# A helical minibinder at the surface of an exoribonuclease-like protein

The starting design is a 77-residue minibinder whose second helix lies against a mostly helical patch of its target, with the third helix adding contacts alongside. The target is a 3'-5' exoribonuclease Rv2179c-like domain-containing protein from Verrucomicrobiota, possibly just one domain of it.

Target sequence: MSNRIMLDIETLGTKPGSIIVSIGAVRFTENEITDKFYGRIDPKSSEEYGFTMDVSTVLWWLNQSDASRAELYAPGRDLTEVLGNFTVWALRGGMVTEMWGCGADFDNAHLAYAYQKLRENAPWSFWTNRCYRTMKALFPQAKVERIGTHHNALDDAATQAQHLIEIQKMLSPVPTSN

Starting design: MPRFTPEEQRYARRLARRLEAGDELTPREALTLLLADAIAFRIEREAARRGAGPRSRDAIFARLFREALPRHLARLR

Structure prediction before any mutation:
């Protein structure tokens, strides 16, 4: 039984150890999205646990539109509560067989480090890391329509998963039977 | 209802002045500024939703902070 997840995060920095402000994720099959997770993390909570930020990333956020900052400034929960909720959600599909990020060196790496720093087990193995950014680059002709808005980690994860489903359909063998 | 504490107002004023002077911020100071902007943003939106102009000290501070911040940030470019 496969348990395939597409992950997207928003952060206040560009390296693992940076404050994660939201986690969006979807579970998907070869045909469709079946489940969704969205968790918003209070940046002050993360800073209290010793996570940091890039000053340039914070200043970049301060220059964003009202709409973008409204998404950033929405209330969040405690870091450990959100990570615990993500673990429960991720494991509802059984053992995670694929953890997709855009790219895995960003989303997966940031989230894995957050679990490690809190001395908690991540709900997936690093062997299951997959990179959507690479698949997107290999198939520029594959099309996707946006789901929701660009400022929401869940909508971005859903868009990426739908795009990956289309890409992987292009890779499937053509049936030869009657 | 989001509100500035007096301590948050003092920190935000000091950080805004440092930005105006061209000083570099530490990560903790940048986070403090971001959180102050979040409070100002929420206060300004609540005032607009209610149709009330900025009448409280917090609403006046939020408006002035939001109007000044782009100028301060431009000095860091």
């Amino acid at each position: 039984m496969s348990n395939r997840i597409m992950l997207d995060i928003e952060t206040l920095g560009t390296k693992p150890g940076s404050i994660i402000v939201s986690i969006g994720a979807v579970r998907f099959t070869e045909n469709e999205i079946t489940d969704k997770f969205y968790g918003r993390i209070d940046p002050k909570s993360s800073e209290e646990y010793g996570f940091t930020m890039d000053v340039s990333t914070v200043l970049w956020w301060l220059n964003q539109s009202d709409a973008s900052r409204a998404e950033l400034y929405a209330p969040g929960r405690d870091l450990t509560e959100v990570l615990g909720n993500f673990t429960v959600w991720a494991l509802r599909g059984g053992m995670v067989t694929e953890m997709w990020g855009c790219g895995a060196d960003f989303d997966n790496a940031h989230l894995a480090y957050a679990y490690q720093k809190l001395r908690e087990n991540a709900p997936w193995s690093f062997w299951t890391n997959r990179c959507y950014r690479t698949m997107k680059a290999l198939f520029p002709q594959a099309k996707v329509e946006r789901i929701g808005t660009h400022h929401n980690a869940l909508d971005d994860a859903a868009t990426q998963a739908q795009h990956l489903i289309e890409i992987q359909k292009m890779l499937s063998p053509v049936p030869t039977s009657n | 209802m989001p509100r500035f504490t007096p301590e948050e107002q003092r920190y935000a004023r000091r950080l805004a002045r440092r930005l105006e002077a061209g000083d570099e911020l530490t990560p903790r100071e940048a986070l403090t500024l971001l959180l102050a902007d979040a409070i100002a943003f929420r206060i300004e939106r609540e005032a607009a939703r209610r149709g009330a102009g900025p009448r409280s000290r917090d609403a006046i501070f939020a408006r002035l902070f939001r109007e000044a911040l782009p100028r301060h940030l431009a000095r860091l470019r």

All structures and binding changes described here are computed predictions, and none has been checked by experiment.

Early in helix 2, the binder's Pro27, Ala30 and Leu31 cover a nonpolar patch made of target Met53, Val55 and Val58, while its Arg28 forms a salt bridge with target Glu47. Farther along, binder Leu34 sits among hydrophobic side chains, and binder Asp37, Ala38, Phe41 and Arg42 gather around target Tyr73. From helix 3, Arg66 pairs with target Asp66, and Leu69 and Leu73 rest on target Leu62.

Every mutation is in the binder. Each mutant is built from the best design so far, the incumbent, and compared with it.

## Helix 2 and the helices around it

The first mutant, Pro27 to Asp with Arg28 to Leu, is a far poorer predicted binder. No reliable pose emerges, so only the old contacts offer clues. Aspartate puts a charge where proline lay against target Met53 and Val55, and leucine cannot form the salt bridge to target Glu47. Either change could be responsible.

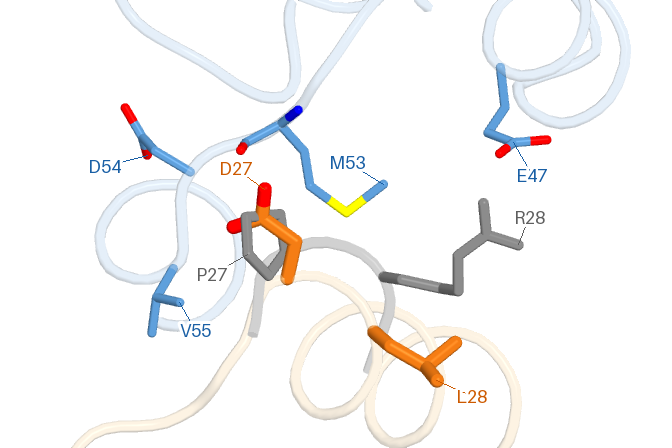
Pro27 to Asp and Arg28 to Leu, with old side chains in gray, new ones in orange, and target Glu47, Met53, Asp54 and Val55 in blue. Here and below, any dashes link polar atoms that lie close in one sampled model; some don't hold up in repeat predictions, and the text doesn't count them.

Pairing Arg28 to Ala with Phe41 to Val brings a large predicted loss, again without a dependable pose. Alanine removes the charge facing target Glu47, and valine is probably too short to cover target Asp66, Ala70 and Tyr73 as the phenyl ring does.

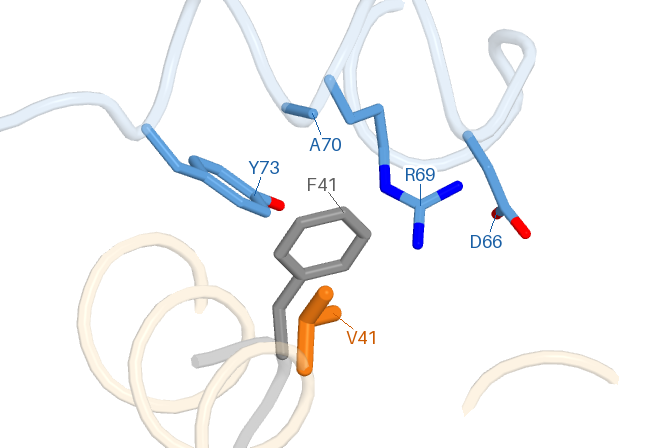
Phe41 to Val beside target Asp66, Arg69, Ala70 and Tyr73.

Ala16 to Leu with Ile60 to Val gives a better predicted binder, which becomes the incumbent. These positions lie in helices 1 and 3, and neither keeps in touch with the target before or after, so contacts do not explain the result. The binder's own helices may fit together better, but neither mutation can be credited alone.

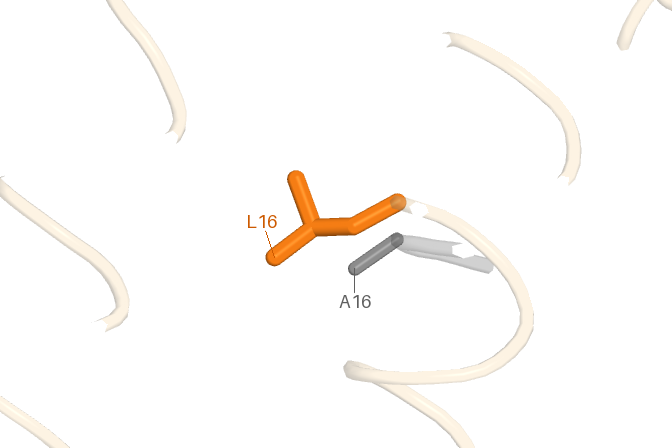
Ala16 to Leu, with no target residue near enough to show.

Tyr11 to Asp yields a predicted gain and is also carried forward. Neither side chain at this helix 1 position makes a lasting target contact. One possibility is that a negative charge suits this arginine-rich stretch of the binder, though the interface itself offers no explanation.

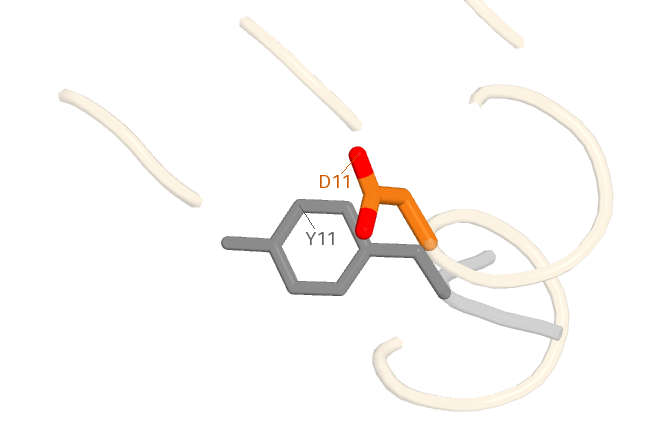
Tyr11 to Asp, with no target residue within drawing range.

## Along the contact face of helix 2

With Leu25 to Trp and Pro27 to Lys, the design is a poorer predicted binder. In the loop before helix 2, tryptophan only grazes target Val55, just as leucine does, and lysine keeps proline's contacts with target Met53 and Val55. The contacts leave the loss unexplained, although proline's rigid, uncharged ring may suit the start of this helix better than a charged side chain.

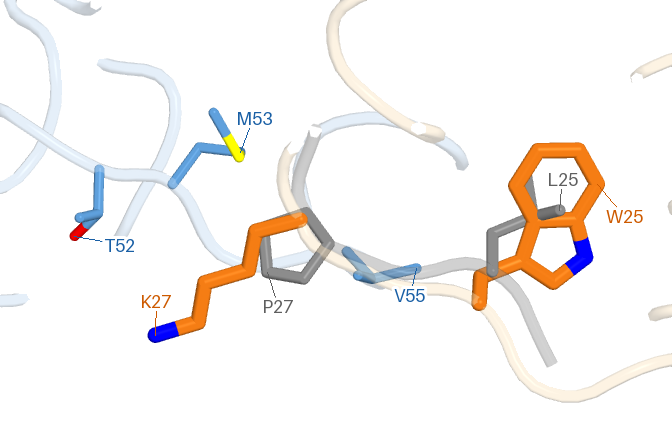
Leu25 to Trp and Pro27 to Lys near target Thr52, Met53 and Val55.

Arg28 to Tyr plus Arg42 to Glu produces a large predicted loss. Tyrosine lies against target Glu47 but offers it no opposite charge. At binder position 42, glutamate cannot donate arginine's hydrogen bond to the backbone of target Tyr73 and loses steady contact altogether. Binder Leu34 picks up target Leu72, apparently too little to compensate.

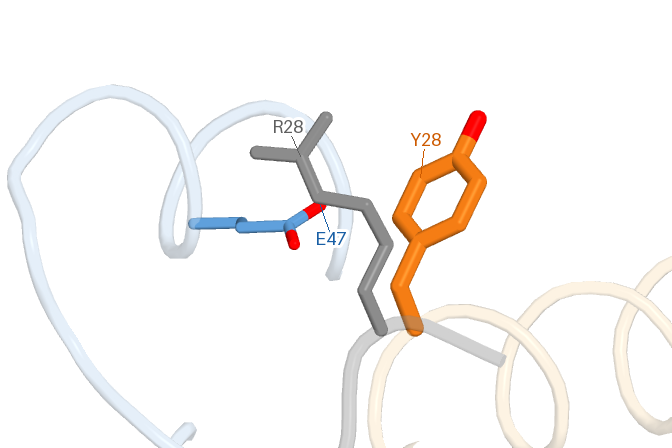
Arg28 to Tyr next to target Glu47.

Changing Asp37 to Asn and Phe41 to Met makes a much poorer predicted binder, one that cannot be placed on the target with confidence. In the incumbent, Asp37 rests on target Leu62 and Tyr73, forms a salt bridge with target Arg69 and hydrogen-bonds to that same tyrosine. Asparagine keeps the size but drops the charge, while methionine replaces a flat ring with a flexible chain. Both may contribute.

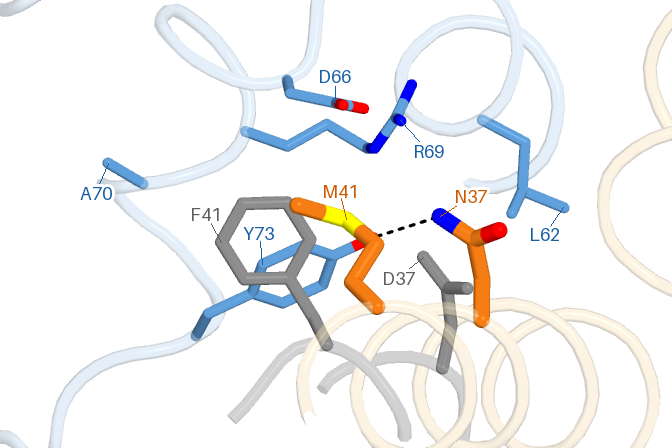
Asp37 to Asn and Phe41 to Met among target Leu62, Asp66, Arg69, Ala70 and Tyr73.

Ala30 to His, on its own, is a predicted loss. Alanine tucks against target Val55 and Val58, whereas histidine touches target Val55 and Leu59. Elsewhere, binder Pro27 leaves target Met53 and binder Leu35 reaches target Pro43. These shifts suggest that the larger, more polar ring does not fit the space a methyl group fills, and nudges the helix.

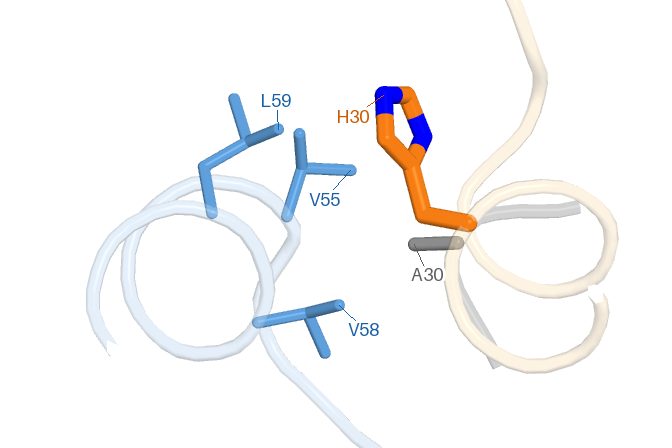
Ala30 to His against target Val55, Val58 and Leu59.

## The hydrophobic center and the surface around target Tyr73

Leu34 to Gln with Leu69 to Ala results in a large predicted loss. The incumbent's Leu34 nestles among target Leu12, Val58, Leu62 and Tyr73. The mutant adopts a different pose, in which glutamine touches target Leu91 and hydrogen-bonds to the backbone of target Asn121 and Ala122. Binder position 69 loses what is by now only a faint contact with target Leu62. The cost of burying a polar amide in the original site is a plausible cause, though the mutations are not separated.

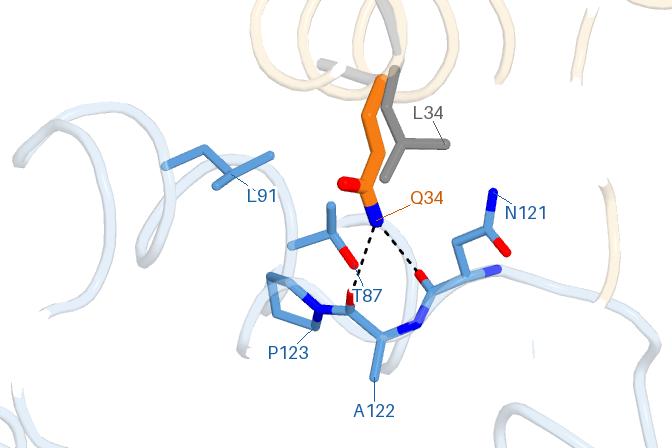
Leu34 to Gln, with the old binder overlaid on the new pose, near target Thr87, Leu91, Asn121, Ala122 and Pro123.

The mutant carrying Leu31 to Asn and Phe41 to Tyr is a poorer predicted binder. Asparagine stays on target Met53 but loses target Glu47, and tyrosine stays on target Ala70 and Tyr73 but loses target Asp66. The disturbance reaches unmutated residues too: binder Pro27 parts from target Met53, and binder Arg28 gives up its salt bridge.

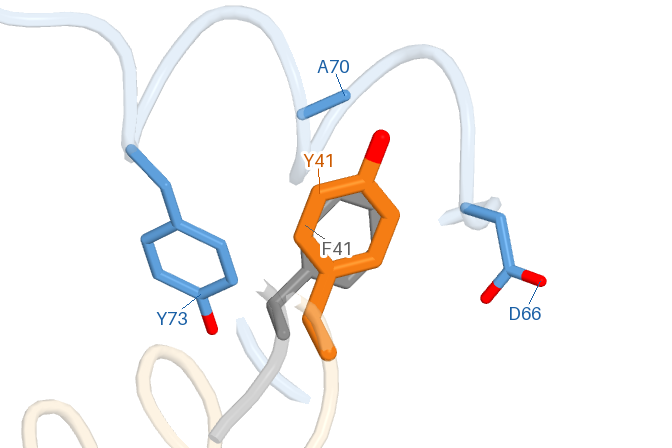
Phe41 to Tyr with target Asp66, Ala70 and Tyr73.

Phe41 to Gln alone causes a large predicted loss. Glutamine still meets target Ala70 and Tyr73, but not target Asp66. Binder Leu31 loses target Glu47 and binder Leu33 loses target Leu62, while binder Leu34 gains target Leu72. The tyrosine mutant also lacks the contact with target Asp66 yet suffers less, which suggests that a broad aromatic surface matters more than that particular contact.

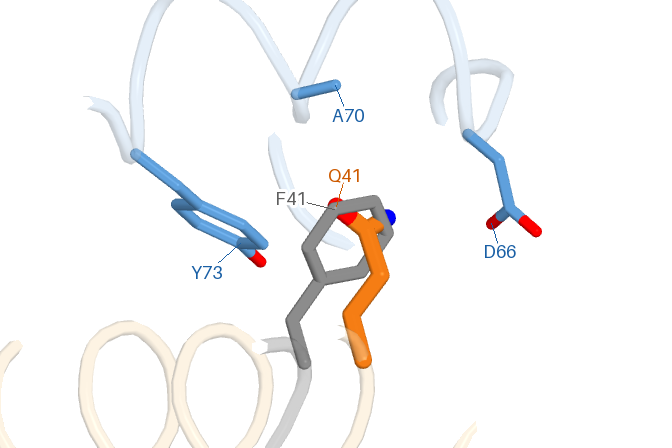
Phe41 to Gln facing target Asp66, Ala70 and Tyr73.

Asp37 to Glu together with Arg42 to His gives a far poorer predicted binder. The contacts do not account for it. Glutamate retains all of aspartate's interactions, histidine keeps the backbone hydrogen bond to target Tyr73 and also leans on that residue, and binder Leu34 adds target Leu72. The longer acid may fit with strain, or arginine's reach and charge may be missed. Keeping the same partners does not guarantee the same predicted affinity.

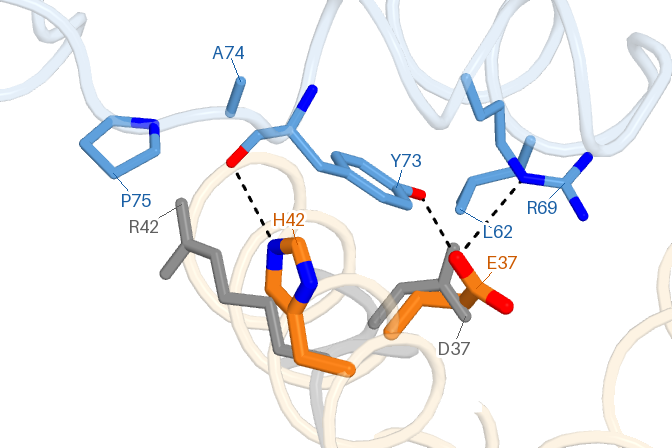
Asp37 to Glu and Arg42 to His alongside target Leu62, Arg69, Tyr73, Ala74 and Pro75.

## From the periphery back to the contact face

Ala52 to Arg with His72 to Tyr is a predicted gain, and this mutant takes over as incumbent. Binder position 52 is in a loop and position 72 in helix 3, and neither holds a steady target contact before or after. An indirect effect on the binder's shape or charge is possible, but the contacts reveal neither the cause nor which mutation matters.

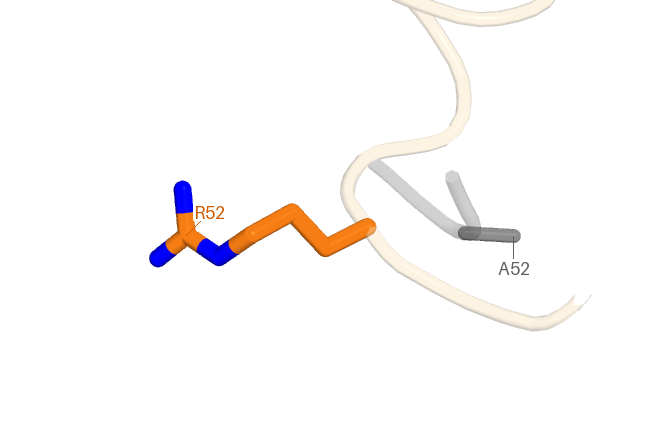
Ala52 to Arg, with the old binder superimposed on the new pose and no target residue close enough to draw.

Phe41 to Gln, repeated on the new incumbent, again makes a much poorer predicted binder. As before, glutamine keeps target Ala70 and Tyr73 but misses target Asp66, and binder Leu31 slips off target Glu47. The same result in two backgrounds strengthens the case for the phenyl ring.

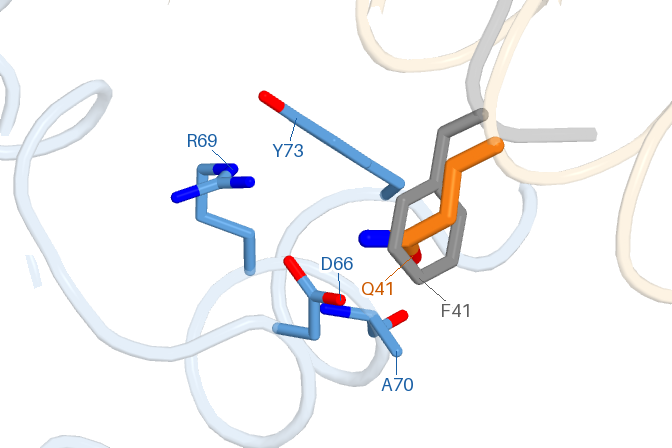
Phe41 to Gln near target Asp66, Arg69, Ala70 and Tyr73.

Combining Leu31 to Asn with Arg42 to Ile leads to a large predicted loss and leaves the pose uncertain. Asparagine offers less nonpolar surface where leucine meets target Glu47 and Met53, and isoleucine's side chain cannot hydrogen-bond to the backbone of target Tyr73. Helix 2 may thus be loosened toward both ends.

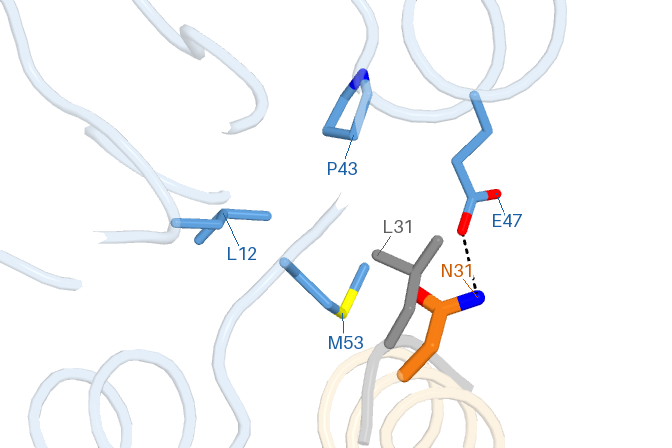
Leu31 to Asn amid target Leu12, Pro43, Glu47 and Met53.

## Around target Leu62 and Tyr73

With Asp37 to Trp and Arg45 to Ile, the design is a far poorer predicted binder and has no trustworthy pose. Binder Arg45, late in helix 2, only brushes target Ala70, whereas binder Asp37 is closely engaged with target Leu62, Arg69 and Tyr73. A bulky, neutral indole would forfeit the salt bridge and could crowd the site, although the isoleucine may share the blame.

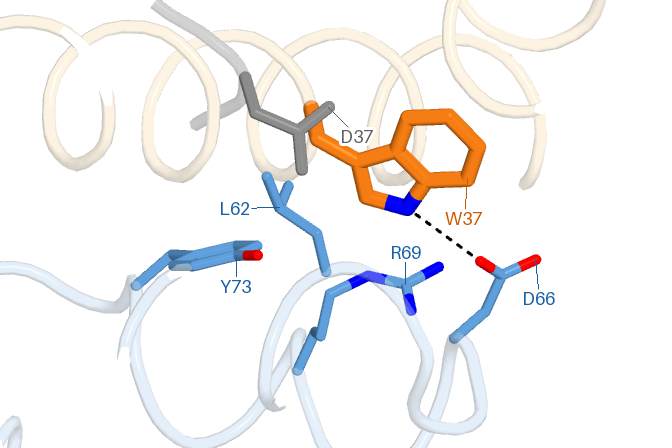
Asp37 to Trp beside target Leu62, Asp66, Arg69 and Tyr73.

Arg28 to Glu with Leu73 to Arg brings a large predicted loss. Glutamate faces target Glu47 with a like charge and hardly touches it. On helix 3, the new arginine preserves leucine's packing against target Leu62 and Asn63, adding hydrogen bonds to the backbone of the former and to the latter, while binder Leu76 gains target Leu59. These additions seem to be outweighed by the broken salt bridge, the cost of confining an arginine, or both.

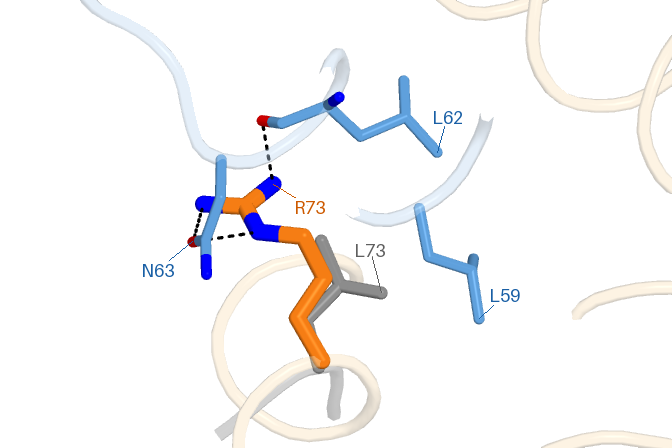
Leu73 to Arg next to target Leu59, Leu62 and Asn63.

Ala38 to Pro makes a much poorer predicted binder, with no convincing placement on the target. The alanine sits within helix 2, against target Tyr73. Proline lacks the backbone amide hydrogen that a helix needs there, so it probably distorts the segment carrying binder Leu34, Asp37 and Phe41.

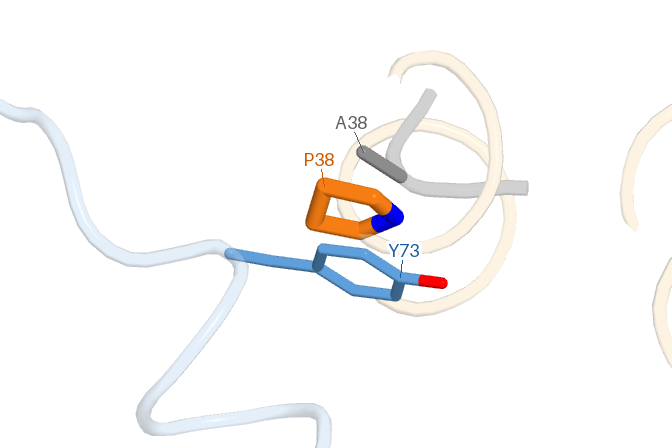
Ala38 to Pro, with the mutant laid onto the earlier design's pose beside target Tyr73.

## The whole interface

The best design overall carries Tyr11 to Asp, Ala16 to Leu, Ala52 to Arg, Ile60 to Val and His72 to Tyr. It is a far better predicted binder than the starting design, and its interface is modelled with confidence.

Final design: MPRFTPEEQRDARRLLRRLEAGDELTPREALTLLLADAIAFRIEREAARRGRGPRSRDAVFARLFREALPRYLARLR

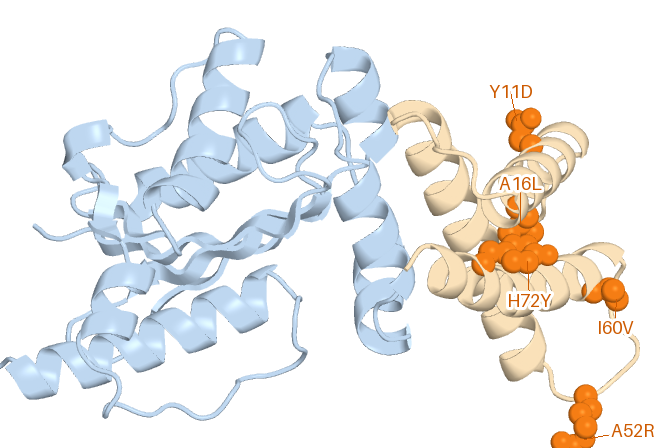
The final complex, with the target in pale blue, the binder in pale orange and the side chains that differ from the start as orange spheres.

The predictions favor an unbroken helix 2 with a nonpolar face and well-placed charges. Single mutations give the clearest guidance: on the binder, keep phenylalanine at 41 over target Ala70 and Tyr73, a small side chain at 30 against target Val55 and Val58, and a helix-friendly residue such as alanine at 38.

Paired mutations suggest the rest, less certainly. They favor binder Pro27, Leu31 and Leu34 on the hydrophobic surface, Arg28 opposite target Glu47, the short acid Asp37 at target Arg69 and Tyr73, and Arg42 reaching that tyrosine's backbone.

The predictions argue against polar replacements on the nonpolar face, extra bulk at binder positions 30 and 37, removing or reversing the charges at 28 and 37, and proline in mid-helix. Every predicted gain comes from positions without steady target contact, so the favored approach is to preserve the contact face and explore the scaffold around it.